Researcher: Which surface does this minibinder cover on its target, a TIGR03086 family protein from Nocardia?

Target: MDDTDSELLAHLDAAATGFGDRLRMVPPTHWDHPTPCTEWNVSQLVDHMIQGNDIYVAMLRGASAAEFMARLGQEVGHDDPVTAYEVAVEQCRAAFRVEGALDRIVDYPFGPVPGRQLLGLYVVDAVVHTWDLARAVGLDEHLDPKTVRWILDNFEWIYHEVSESPLTDGHRYYGPHTHTAVPATSQQVRLLHMMGREP

Starting binder: MMSEEEFEEVLEEREEEVERMMERMGVEDEEDAEEVLEFVREKMREAYELLNEAGVDSDEAVSILNKLLPWFIYPLIYVLIQRLR

The two are predicted to dock like this:
Amino acid sequence: MDDTDSELLAHLDAAATGFGDRLRMVPPTHWDHPTPCTEWNVSQLVDHMIQGNDIYVAMLRGASAAEFMARLGQEVGHDDPVTAYEVAVEQCRAAFRVEGALDRIVDYPFGPVPGRQLLGLYVVDAVVHTWDLARAVGLDEHLDPKTVRWILDNFEWIYHEVSESPLTDGHRYYGPHTHTAVPATSQQVRLLHMMGREP
Amino acid sequence: MMSEEEFEEVLEEREEEVERMMERMGVEDEEDAEEVLEFVREKMREAYELLNEAGVDSDEAVSILNKLLPWFIYPLIYVLIQRLR
């Protein structure tokens, strides 16, 4: 595993931790509150994040785009969502660390992608849903500025088709940190706008 | 299974949302705007076909398709718009 892959895996870990930190602070009375994801209350958003880890593991193991779509709407309650999330994250972290996983082409719904691009999609998803959860229950809405900057620097690569992107030739990770002159709060607002939110 | 009629109703509502998104992002050229809308139609139909392939029922498929735009398609639209500029 080269240094670029190690850095990418570190972003996975940081993004998953950020959501988990908010999840552990959800008040018992807030699980039915609406979220910025208009179709989900807090409980449903959290269930989505737990299942999202399981979906990505399935993709890395050869699941189809149709299976991805079918799992997207499944509702599964969890008696202990914090523990369920931590278990799902650990399984997902392990799956991305299997030899060859970052190079494996997976059948993502809008086009085949290598595992490292799927990891980037995971990071964006986890970071943006951290904001959704924090907004919904009145927690700290500040996202990790290092992760936000990384997402913005790599946004086109994360959402570009693998077979047509020069950024994926030679399986290099491209995403050096840009300079820090831009305020962190404006970068976060930009990311949220790009993802269809109105902060 | 979701019918074509149900799909077209969902698609029409999502196209209206995409038009509002394009206005917010400053897309002024009518050819660019139509390219974005055609991209959205293509991606929404791909998702619709996958949902039917998976055997997802109509109510659930409508729910999933209503969530795709803010979740999976918005960043793709953003990248497309950047390439058009």

Modeller: It covers helices and loops rich in aromatic residues, methionine and alanine, mainly using its own second and third helices. All the structures and outcomes here are computed, and none is measured.

Researcher: The first step is P75V/L76M. Binder P75 rests against target F155, Y159 and M195, and L76 against Y159. Is the variant a weaker or stronger partner?

Modeller: Weaker, the prediction suggests, so the starting design remains the current lead. Both new residues touch target Y159, and V75 keeps M195 but misses F155. Proline may fit better, though either substitution could be responsible.

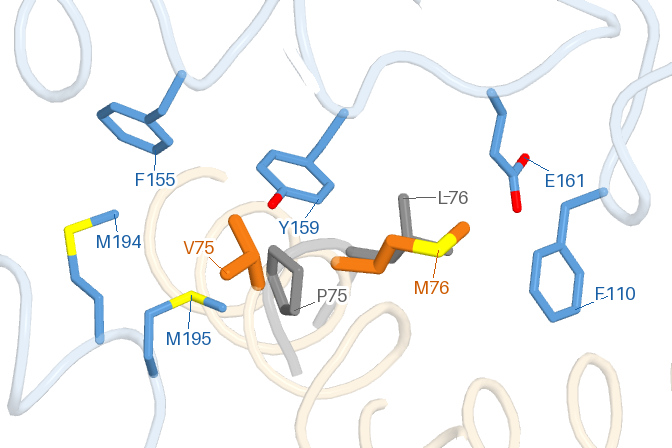
P75V/L76M near target F155, Y159 and M195, with old side chains gray, new ones orange and target residues blue. Dashes in these pictures mark polar contacts in a single prediction; only those that persist from model to model count as bonds in the text.

Researcher: Binder R24 grazes target E198, while L50, in helix 2, lies against target A65, A66, M69 and P109. Could R24Y/L50R give a tighter hold?

Modeller: No, a far looser predicted hold, with no reliable placement of the binder. Putting a charge on that nonpolar patch is a plausible cause.

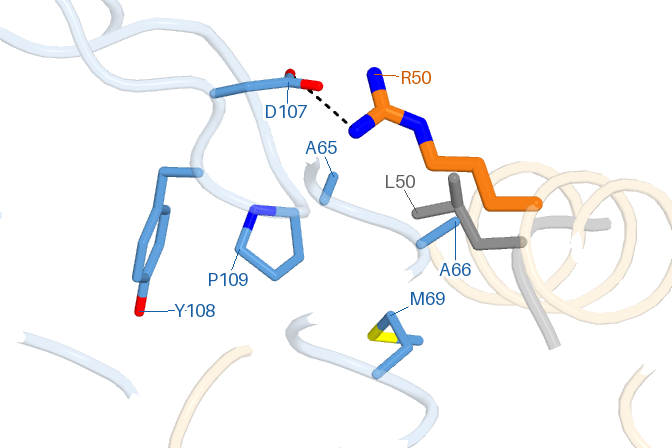
L50R beside target A65, A66, M69 and P109.

Researcher: L50I/P70A changes that leucine and binder P70, which brushes target M195 and R197. Before I order it, does it hurt binding?

Modeller: Yes, predicted binding suffers badly. I50 keeps only target A66, and binder A70 skims target R197. Isoleucine's earlier branching may spoil the fit, or losing proline may alter helix 3.

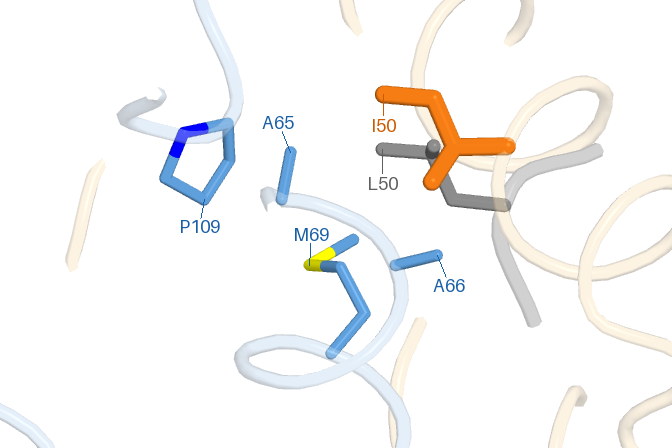
L50I with target A65, A66, M69 and P109.

Researcher: Binder K43 touches target F110, and E60 touches target G73. Claim: K43V/E60N and the current lead bind about equally. True or false?

Modeller: False; the variant is predicted to bind worse. V43 still meets F110, and N60 hydrogen-bonds to the G73 backbone. However, binder L50 loses target A66 and binder F72 loses target L72, suggesting less snug packing.

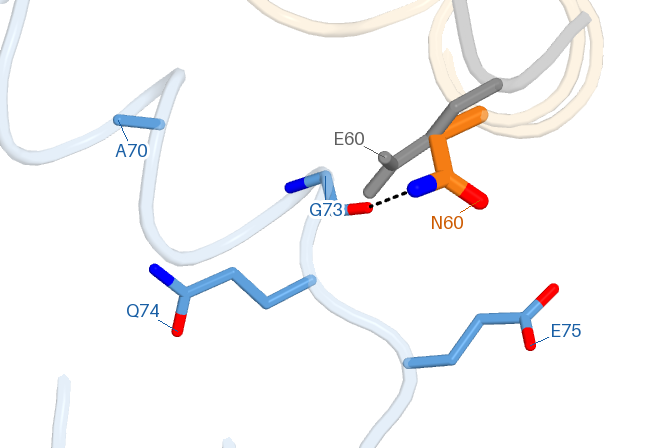
E60N near target G73, Q74 and E75.

Researcher: Could K43H/P75R cost some grip? It replaces the lysine on target F110 and the proline on target F155, Y159 and M195.

Modeller: Yes, the modelled grip loosens greatly. H43 keeps F110. R75 retains M195 and forms a salt bridge with target D125, but leaves F155 and Y159. The charge pair probably cannot repay the lost aromatic packing.

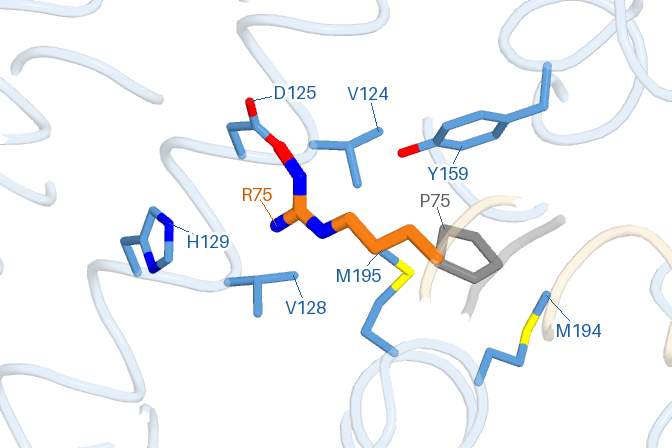
P75R among target D125, Y159 and M195.

Researcher: R24A/A47P removes the arginine near target E198 and changes binder A47, which sits on target F110. Weaker or stronger?

Modeller: Weaker, by prediction. A24 has no lasting contact, while P47 touches target M69 as well as F110. Proline may distort helix 2, which could explain why binder F72 and V79 lose some packing.

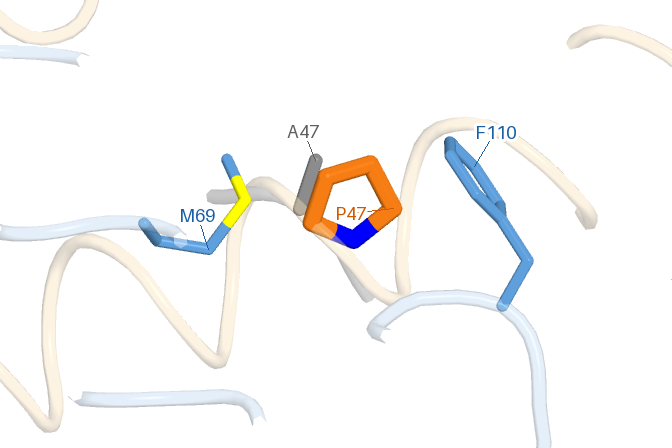
A47P beside target M69 and F110.

Researcher: Binder I64 meets target L72 and G73. Binder Y78 lies on target F155 and M194 and hydrogen-bonds to R190. Could I64V/Y78W tighten the hold?

Modeller: No, the computed hold stays similar, so neither is kept. V64 retains only L72, and W78 preserves the packing without the hydrogen bond. That bond may be dispensable, or offset by a new salt bridge from binder R24 to target E198.

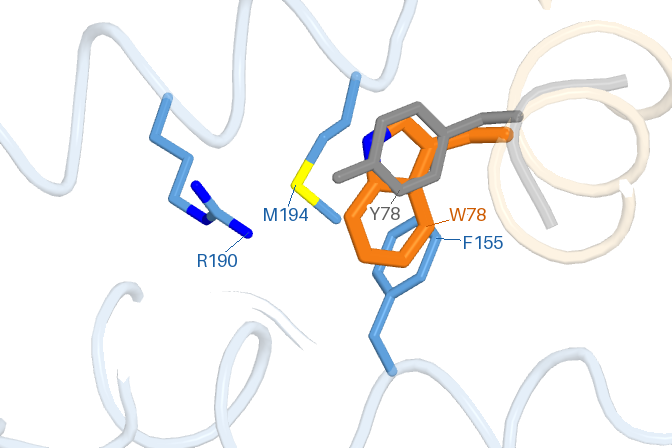
Y78W with target F155, R190 and M194.

Researcher: L50R/I64V changes the leucine on the target's A65 patch and the isoleumine-sized contact with target L72 and G73. Before it goes on the order sheet, does it hurt?

Modeller: Yes, predicted binding drops sharply. R50 bridges to target D107 and keeps A65 and P109, but loses A66 and M69. V64 touches target M69 and L72. Since I64V was tolerated alongside Y78W, arginine is the likelier culprit.

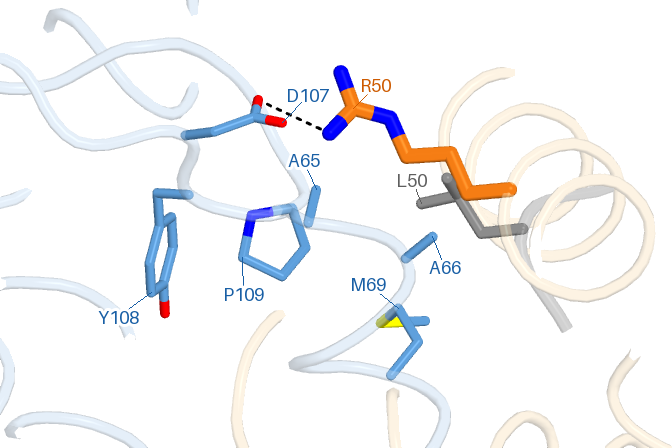
L50R near target A65, D107 and P109.

Researcher: L50Y/L76D replaces that same leucine and the one on target Y159. Claim: it binds about as well as the current lead. True or false?

Modeller: False; it is predicted to bind far worse, and no dependable arrangement emerges. Tyrosine may be too bulky, and aspartate may be costly to bury against an aromatic ring.

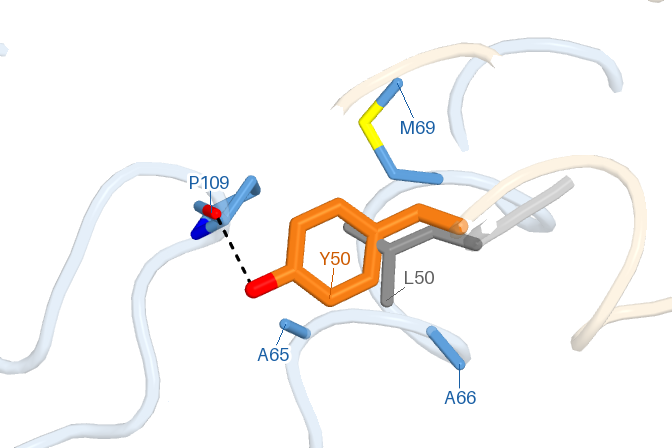
L50Y beside target A65, A66, M69 and P109.

Researcher: Binder E53 leans on target A66, and P75 on target F155, Y159 and M195. Could E53M/P75I cost some grip?

Modeller: Yes, the expected grip loosens greatly. The binder's position is too uncertain to read contacts. Every variant replacing P75 has fared worse, hinting that its compact ring matters, though none changes it alone.

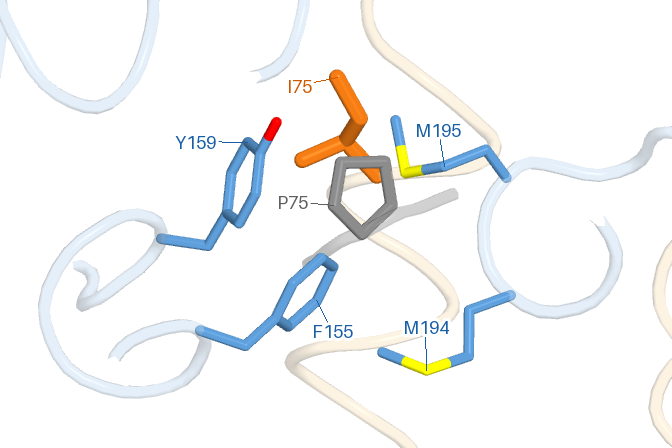
P75I among target F155, Y159 and M195.

Researcher: In helix 3, binder W71 covers target W40, H48 and L72, while binder F72 contacts target F68, L72, Y108 and F110. Is W71D/F72M a weaker or stronger partner?

Modeller: Stronger, it appears from the prediction, and it becomes the current lead. D71 hydrogen-bonds to target H129 and forms a salt bridge with R197, despite the target's like-charged D125 nearby. M72 fits against target F68, Y108, P109 and F110. Binder R24 also pairs with target E198, and binder E46 reaches F110. Aspartate may exploit polar partners that tryptophan left unused, while flexible methionine adapts to the rings, but their contributions cannot be separated.

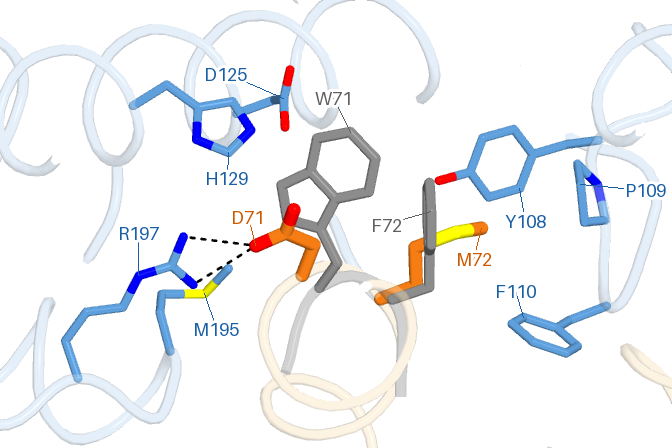
W71D/F72M with target Y108, P109, F110, D125, H129 and R197.

Researcher: On that background, binder M21 in helix 1 just reaches target M194, and I64 touches target L72. Could M21Y/I64V give a tighter hold?

Modeller: Yes, a tighter predicted hold, and both substitutions join the current lead. Y21 hydrogen-bonds to the backbone of target M194 and presses against M194 and G196. V64 simply keeps L72. The tyrosine's ring and hydroxyl may help anchor helix 1, although this step does not isolate their effect.

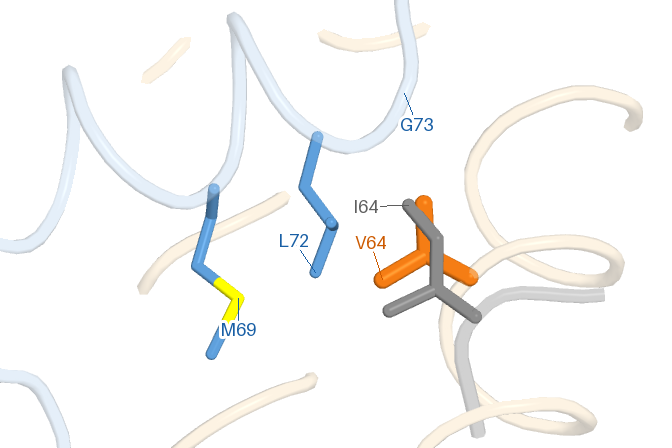
I64V near target M69, L72 and G73.

Researcher: Y21S/K67L changes that tyrosine on target M194 and G196, plus binder K67, which lies along target E39 and W40. Before I order it, does binding suffer?

Modeller: Yes, predicted binding suffers, so the current lead stands. S21 makes no stable contact, and L67 keeps W40 but trades target E39 for L72. Serine is probably too short to replace tyrosine, though losing the lysine could also matter.

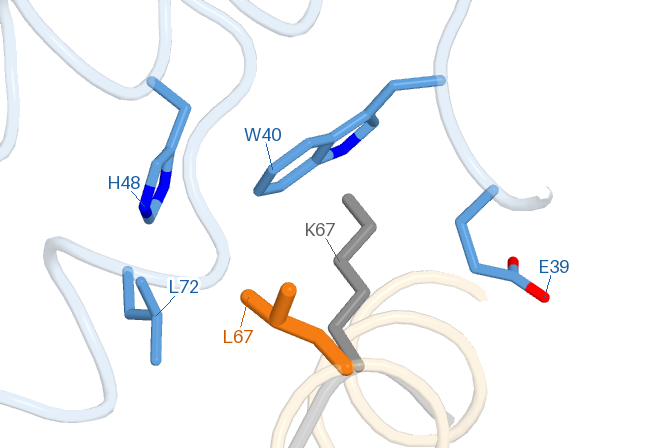
K67L beside target E39, W40 and L72.

Researcher: Binder F39 only skims target E161, as E60 now does target G73 and Q74. Claim: F39Y/E60T and the current lead bind about equally. True or false?

Modeller: True, about equally in the prediction, so it is not adopted. Y39 touches and hydrogen-bonds to E161, and T60 settles against G73. The new bond may gain little over bonding with water.

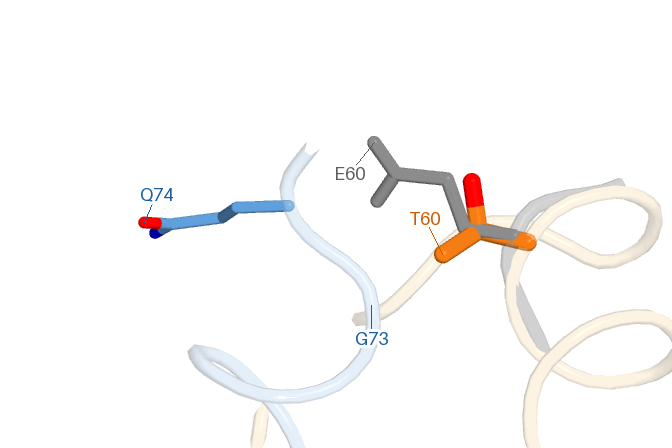
E60T near target G73 and Q74.

Researcher: Binder A47 sits on target F110, and binder L68 lightly brushes target M69 and L72. Could A47F/L68V cost some grip?

Modeller: No, the modelled grip stays as before, and so does the current lead. F47 reaches target M69, L72 and F110, while V68 meets target W40, H48 and L72. Binder E46, L50 and N66 lose some packing, so gains and losses may cancel.

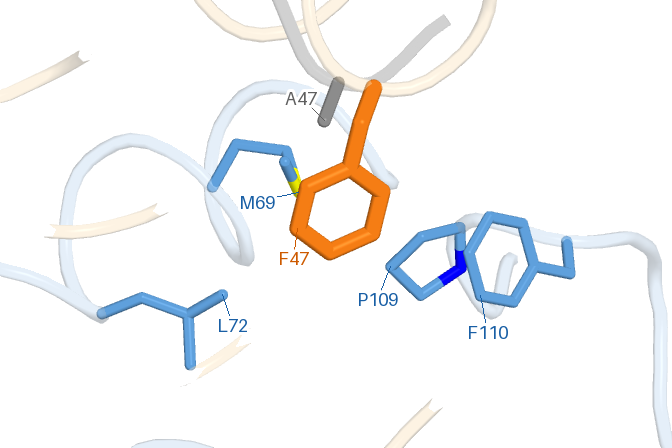
A47F among target M69, L72 and F110.

Researcher: F39M/E60D revisits the light contacts with target E161, G73 and Q74. Weaker or stronger?

Modeller: Apparently neither, as computed, and the current lead is unchanged. M39 has no persistent contact. D60 touches target G73 but sits near the target's negatively charged E75. Both positions seem peripheral in this design.

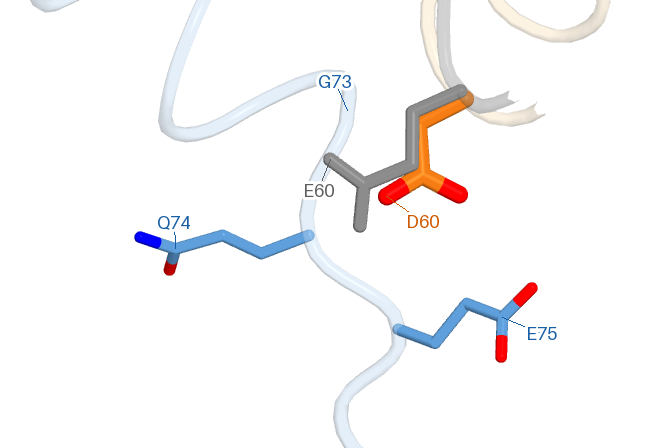
E60D beside target G73, Q74 and E75.

Researcher: Which design comes out best overall?

Modeller: The one carrying M21Y/I64V/W71D/F72M. It is predicted to bind far better than the start, with a confidently modelled interface.

Final binder: MMSEEEFEEVLEEREEEVERYMERMGVEDEEDAEEVLEFVREKMREAYELLNEAGVDSDEAVSVLNKLLPDMIYPLIYVLIQRLR

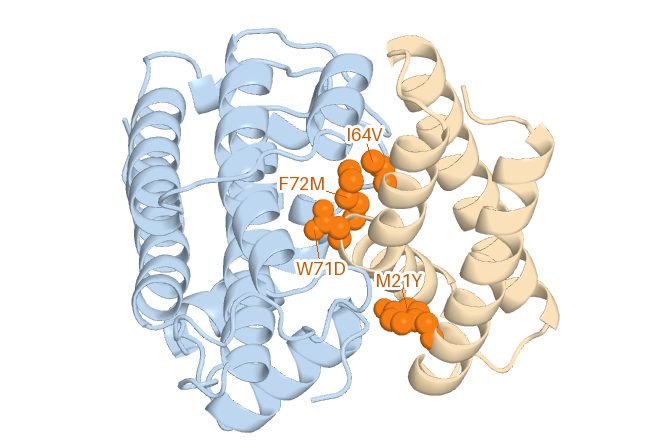
The final complex, with the target pale blue, the binder pale orange and the side chains from M21Y/I64V/W71D/F72M as orange spheres.

Researcher: So what does this target want from a binder?

Modeller: The predictions favor closely fitted nonpolar side chains: binder L50 on target A65, A66, M69 and P109; binder M72 among target F68, Y108 and F110; and binder P75 and L76 at the target's Y159 patch. Tyrosine or tryptophan seems acceptable at binder position 78, and valine suffices at 64.

They also favor well-placed polar groups. In the final design, binder D71 hydrogen-bonds to target H48 and H129, and Y21 to the target's M194 backbone. Binder R24 and R83 pair with target E198 and E156, respectively.

Because substitutions came in pairs, advice on single positions is inference. Still, the predictions argue against arginine, tyrosine or isoleucine at binder position 50, replacing P75, aspartate at 76, proline at 47 and shrinking Y21. Above all, they discourage giving up fitted packing at 50 or 75 for a salt bridge.